Designing a minibinder against Hfq

An exposed tryptophan, with a methionine and a tyrosine on the neighbouring strand, marks the binding site on our target, the RNA chaperone Hfq from a Deltaproteobacteria bacterium. Nothing here is measured: all structures and binding effects are computed predictions.

Target sequence: MERAKINVQDQVLNVSRKERVLVEIQLMGGEKIRGHIQSFDEYCIWLKQEDGKETMVYKHALISLTPQTPILLSKKELSKEGQ

Starting binder, 94 residues: SPAEAVIDENALDPDIPAEFLRLFRALHRVLRERFGIRASFFTIDRRALAPGQTPLERLAEIVRRLENGEVRLPELLRYRRLPDGTYHFVPLPQ

The binder's second helix lays F20, L21, F24 and H28 across a target surface that includes W46, M56 and Y58. Binder residues 40 to 44 pair with the target's strand from E54 to Y58 through backbone hydrogen bonds. Each trial mutates the incumbent, the best design so far, and is compared with it.

Trial 1. H28->V is predicted to destabilize the complex. The binder's H28 packs against target Y58, and with valine the model finds no reliable pose. A short, branched side chain probably cannot replace that ring-to-ring contact. The starting design remains the incumbent.

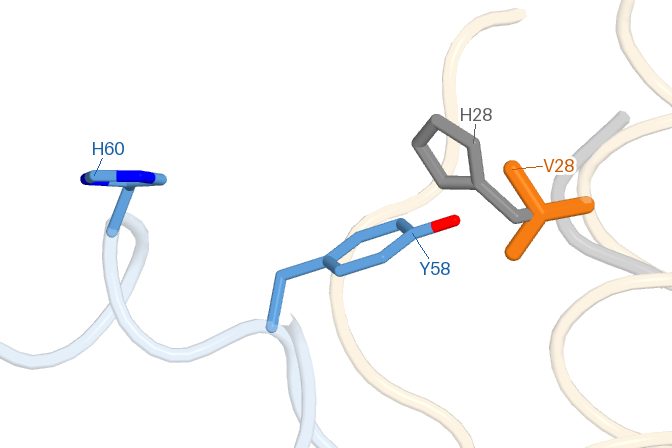
H28->V near target Y58 and H60, with the old side chain gray, the new one orange and target residues blue. Only one of the repeated predictions is pictured each time, with dashes for its possible hydrogen bonds; a bond that most other predictions lack is treated as absent in the text.

Trial 2. A5->M, A11->G and D84->L together give a predicted loss and are dropped. The binder's two alanines only graze target A4 and N14, while its D84 rests on target M28. The variant cannot be placed with confidence, and no single mutation can be blamed.

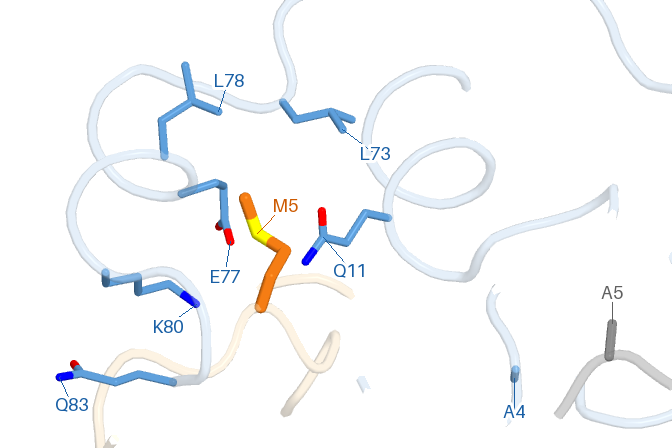
A5->M, with target residues including A4, Q11 and L73.

Trial 3. With L82->V, the modelled interaction gets weaker and the pose becomes uncertain. The binder's L82, on its second strand, merely brushes target M28, so the contacts explain little. Leucine stays.

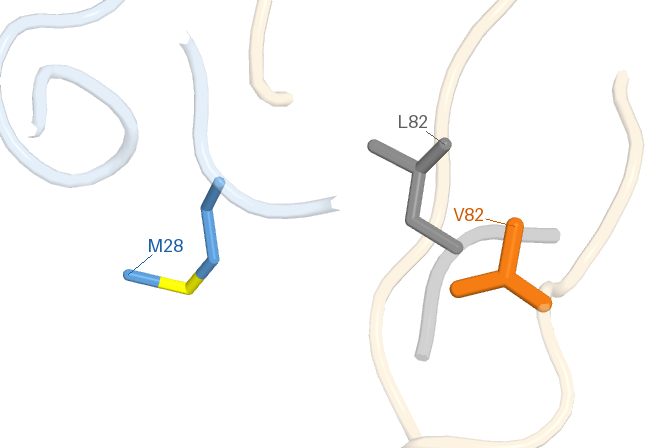
L82->V beside target M28.

Trial 4. L21->Y, F24->W and I44->K bring a large predicted loss, with no dependable pose. In the incumbent, L21 touches target D41, F24 sits against target C44, M56, V57 and Y58, and I44 pairs its backbone with target E54. Larger rings may crowd the helix face, or lysine may unsettle the strand; the trial cannot distinguish these. None is kept.

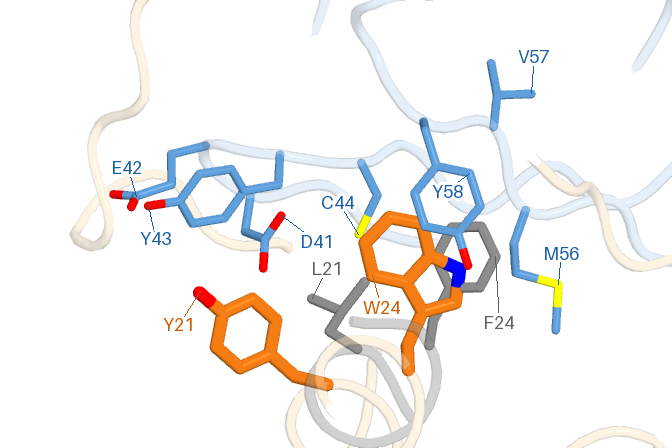
F24->W and L21->Y, with target D41, C44, M56, V57 and Y58.

Trial 5. The combination A5->W, D8->H and F41->L is predicted to destabilize the complex, leaving its geometry unresolved. Binder positions 5 and 8 have little or no target contact, whereas F41, on the first strand, lies against target L27, E31, T55 and V57. Losing that ring is a plausible cause, though it is not isolated. The incumbent stands.

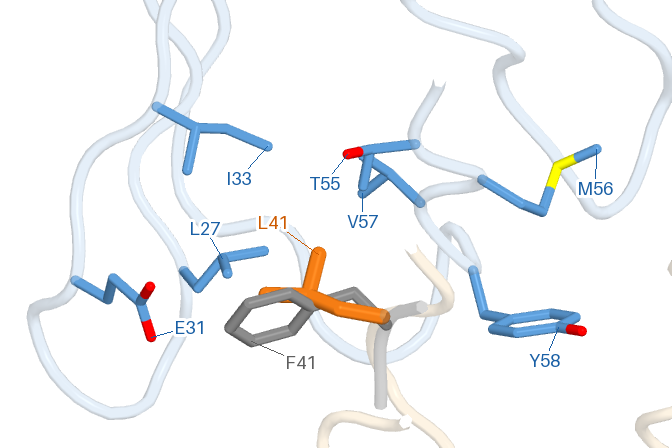
F41->L among target L27, E31, T55 and V57.

Trial 6. A39->Y gives a predicted loss and is discarded. The binder's A39, in the loop before the pairing strand, lightly touches target Y58 and H60. Tyrosine yields no trustworthy pose, perhaps because there is too little room for a ring.

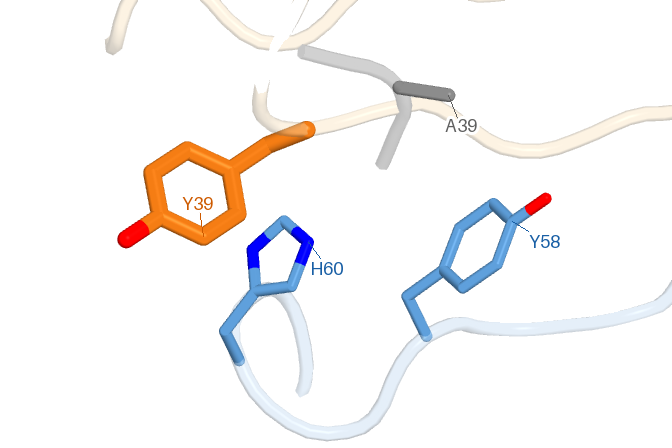
A39->Y near target Y58 and H60.

Trial 7. A3->D leaves the modelled interaction essentially unchanged. The pose shifts, but neither residue at this position in the binder's first helix makes steady contact with the target. Alanine is retained.

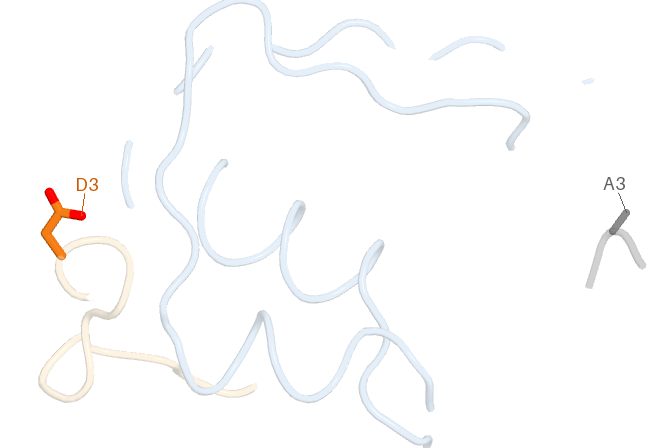
A3->D, with no target residue close enough to draw.

Trial 8. F41->Y produces a large predicted gain. The binder's tyrosine keeps the packing against target L27, E31, T55 and V57, reaches target A61, and forms hydrogen bonds to target E31 and the backbone of target G29. The pose shifts, and binder P83 leaves target G29. The likely lesson is that this pocket has a nonpolar floor and a polar rim, and a ring tipped with a hydroxyl suits both. This design becomes the incumbent.

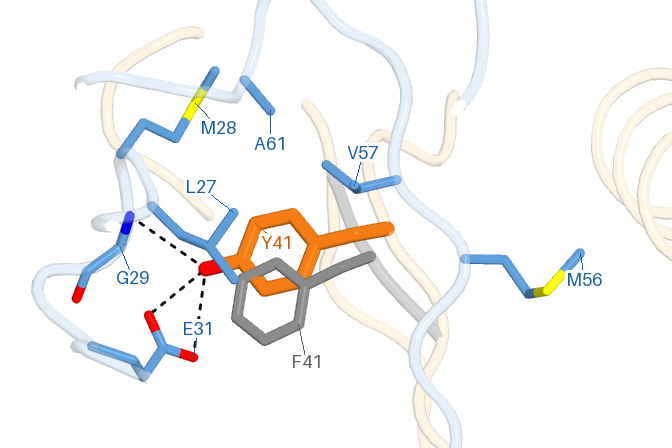
F41->Y among target L27, G29, E31, V57 and A61.

Trial 9. V6->Y makes the modelled interaction weaker. Valine, in the binder's first helix, has no steady target contact, while tyrosine packs against target N14. The pose moves, returning binder P83 to target G29 but separating binder Y41 from target A61. The peripheral contact may come at the pocket's expense, and the mutation is set aside.

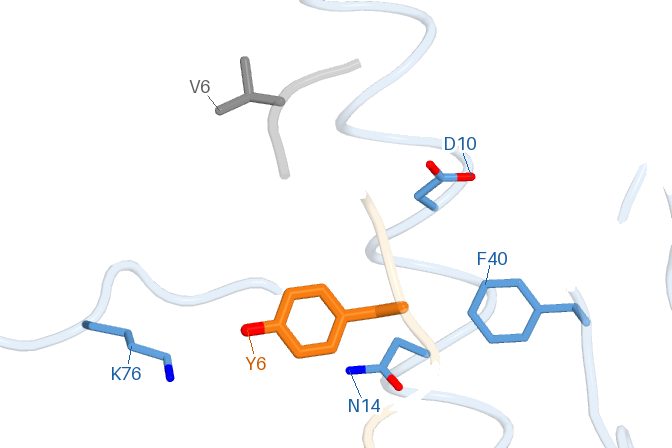
V6->Y, with target D10, N14, F40 and K76.

Trial 10. P55->A gives neither a predicted gain nor a loss. Proline, in the binder's third helix, packs against target E54, and alanine hardly reaches it. That contact seems to matter little, and the incumbent keeps proline.

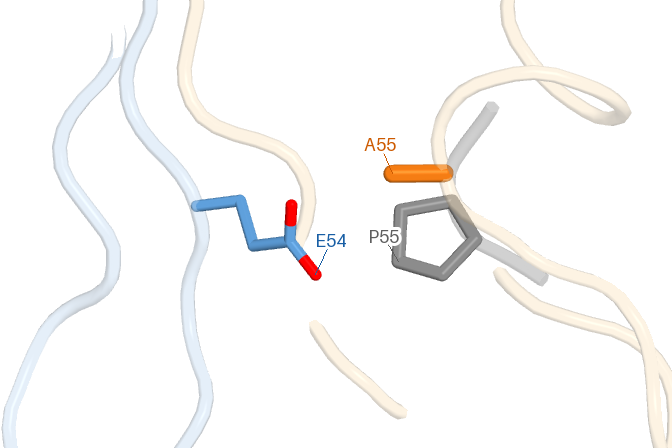
P55->A beside target E54.

Trial 11. A5->Y is predicted to destabilize the complex. Alanine has no steady partner in this incumbent, and tyrosine just skims target A4 and I6. Binder I16 gains target Q38 and W46, and P83 regains target G29, but binder L21 loses target S39 and Y41 loses target A61. The new contacts apparently fail to compensate, so alanine stays.

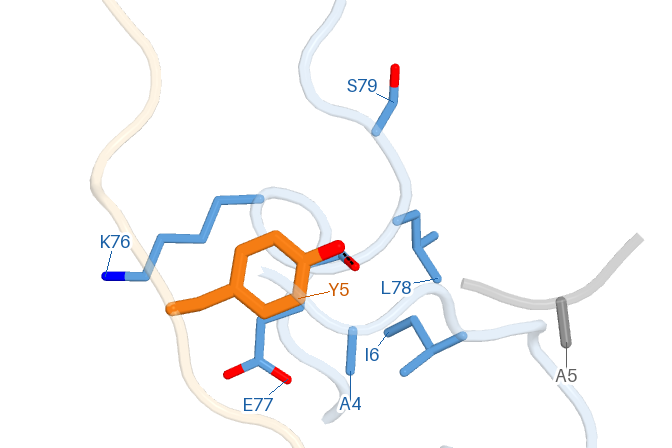
A5->Y, with target residues including A4 and I6.

Trial 12. Y41->D causes a large predicted loss, and no convincing pose remains. Binder Y41 supplies both packing and hydrogen bonds in the pocket by target L27 and V57. Aspartate is probably too short to fill it, and would put a negative charge near target E31. Tyrosine is kept.

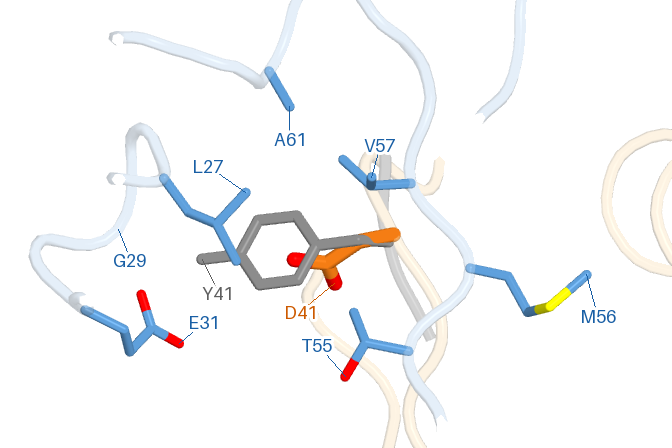
Y41->D among target L27, G29, E31, V57 and A61.

Trial 13. With E9->L, the modelled interaction gets much weaker. Neither residue at this binder loop position holds a target contact, so local packing does not explain the result. In the shifted pose, binder R38 engages target H60 and F24 gains a backbone hydrogen bond to target Y58, while binder Y41 loses target A61 and L82 loses target M28. The mutation is dropped.

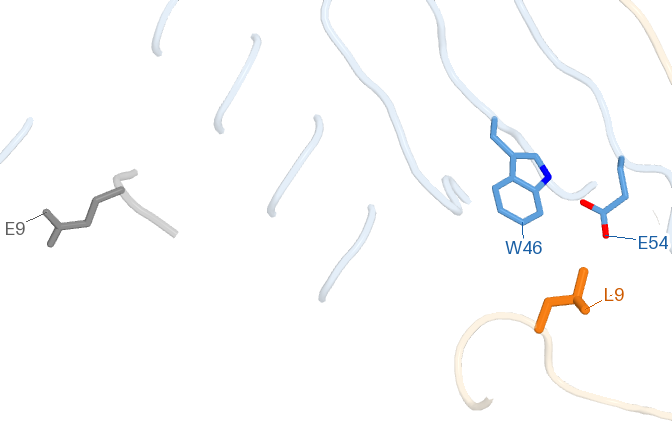
E9->L, with target W46 and E54.

Trial 14. D45->Q is predicted to destabilize the complex greatly. Both residues, just past the binder's pairing strand, pack against target K53, but only aspartate offers it an opposite charge. That may matter, although no salt bridge is modelled. The pose also shifts: binder R38, A39 and P83 gain contacts, while L21, Y41 and L82 lose target S39, A61 and M28 respectively. Aspartate stays.

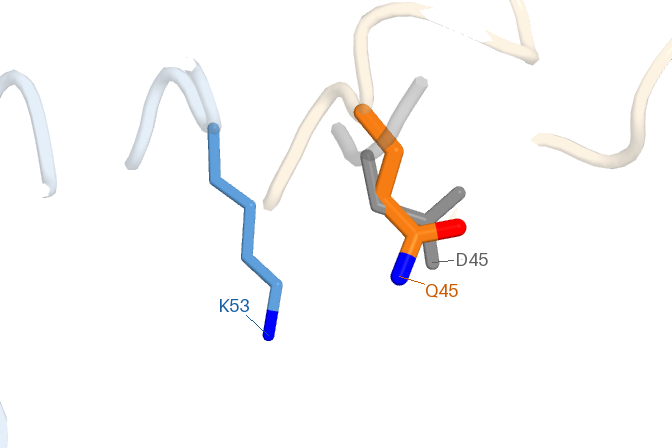
D45->Q beside target K53.

Trial 15. V6->Y, L21->F and F42->I together give a predicted gain. Binder L21 touches target S39, F40, D41 and C44; phenylalanine keeps these and extends to target I45, W46 and M56. Binder I42 preserves the backbone pairing with target M56 and adds packing against it, while binder R25 loses target Y43. Y6 has no steady contact here and was a predicted loss alone, so fuller hydrophobic packing from positions 21 and 42 is the likelier cause, though neither is tested separately. All three mutations enter the new incumbent.

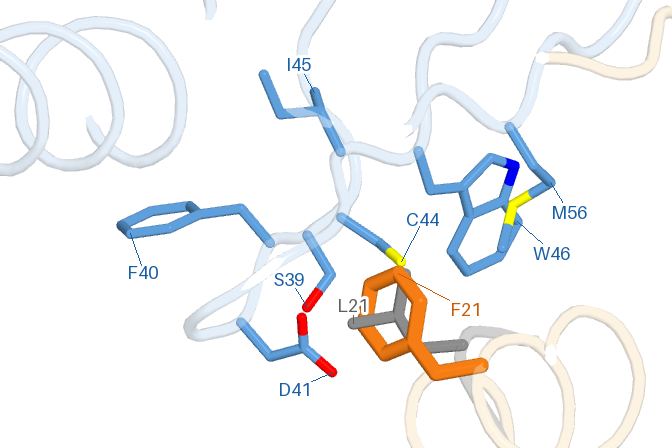
L21->F, with target S39, F40, D41, C44, I45, W46 and M56.

Trial 16. I7->A makes no appreciable difference to the modelled interaction. This binder loop position has no lasting target contact with either side chain, and isoleucine is retained.

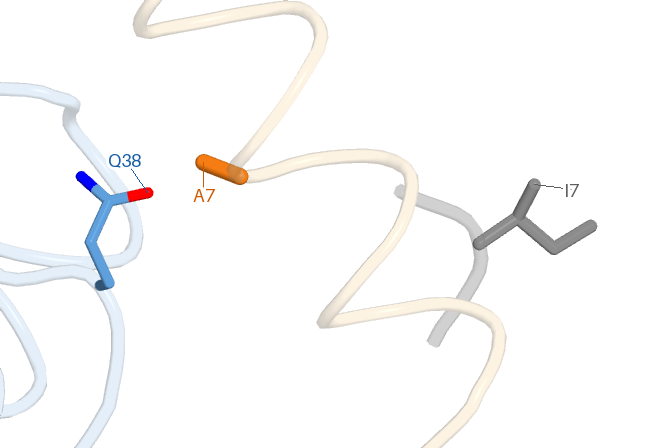
I7->A, with target Q38.

Trial 17. A large predicted loss follows A5->F, F21->N and I44->G, and the pose is no longer reliable. Binder A5 has no steady contact, but F21 covers the patch around target W46 and M56, and I44 pairs with target E54. Asparagine would put a small polar group on a largely nonpolar surface, and glycine could loosen the strand. Their effects cannot be separated, and all three are discarded.

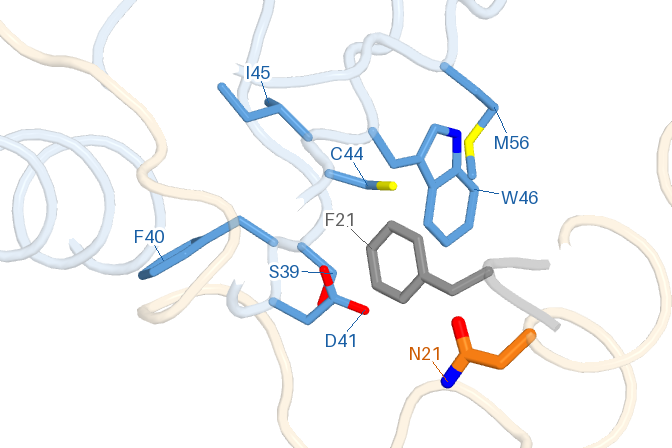
F21->N, with target residues including C44, W46 and M56.

Trial 18. F21->L, Y41->R and I42->L make the modelled interaction much weaker, with no credible pose. The incumbent uses F21 and I42 to pack against target M56, and Y41 to fill the pocket by target E31. Earlier incumbents bind in the model with L21, so that reversion alone is unlikely to erase the pose. Arginine could pair with E31 but lacks the aromatic ring; its share of the loss is unknown. The incumbent stands.

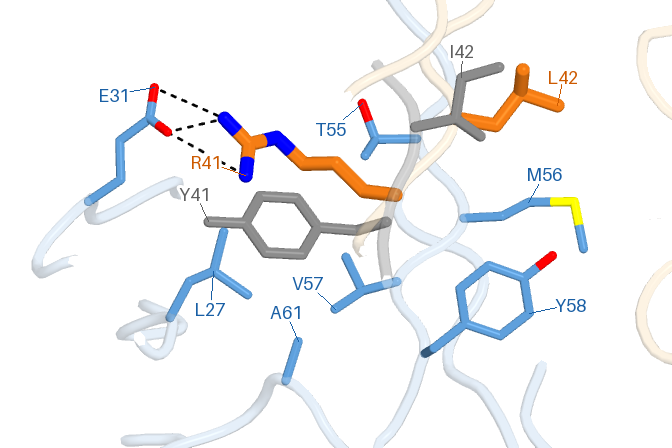
Y41->R and I42->L, with target L27, E31, M56, V57 and Y58.

The best design comes from trial 15 and carries V6->Y, L21->F, F41->Y and F42->I. Its interface is modelled with confidence and represents a large predicted gain over the start.

Final binder: SPAEAYIDENALDPDIPAEFFRLFRALHRVLRERFGIRASYITIDRRALAPGQTPLERLAEIVRRLENGEVRLPELLRYRRLPDGTYHFVPLPQ

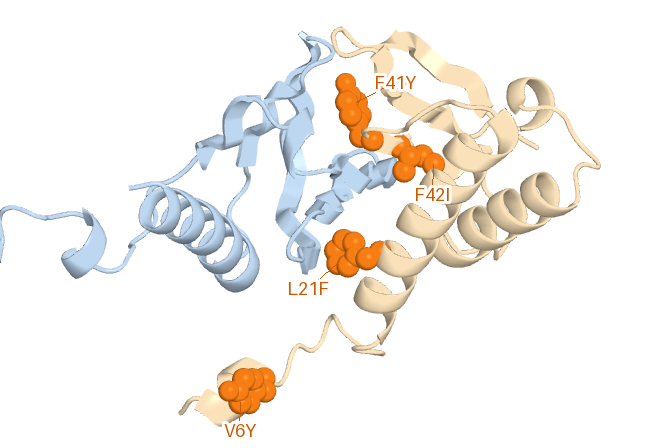
The final complex, with the target pale blue, the binder pale orange and the side chains that differ from the start as orange spheres.

What does this target want? Most clearly, the predictions favor tyrosine at binder position 41, with its ring against target L27 and V57 and its hydroxyl toward target G29 and E31. They favor a pairing strand along target E54 to Y58, with I42 against M56 in the best design. On the binder's helix, aromatic F20, F21 and F24 cover the surface around target C44, W46 and M56, and histidine is preferred over valine at 28, beside target Y58. At the edges, the predictions favor keeping binder D45 near target K53 and L82 near target M28, while binder R25 and R80 form salt bridges with target D41 and E31.

The predictions argue against aspartate at binder position 41, a bulky ring at 39, and tyrosine added alone at 5 or 6. Binder positions 3, 7 and 55 tolerate the mutations tried, but E9 shows that a residue without target contacts can still matter to the modelled complex.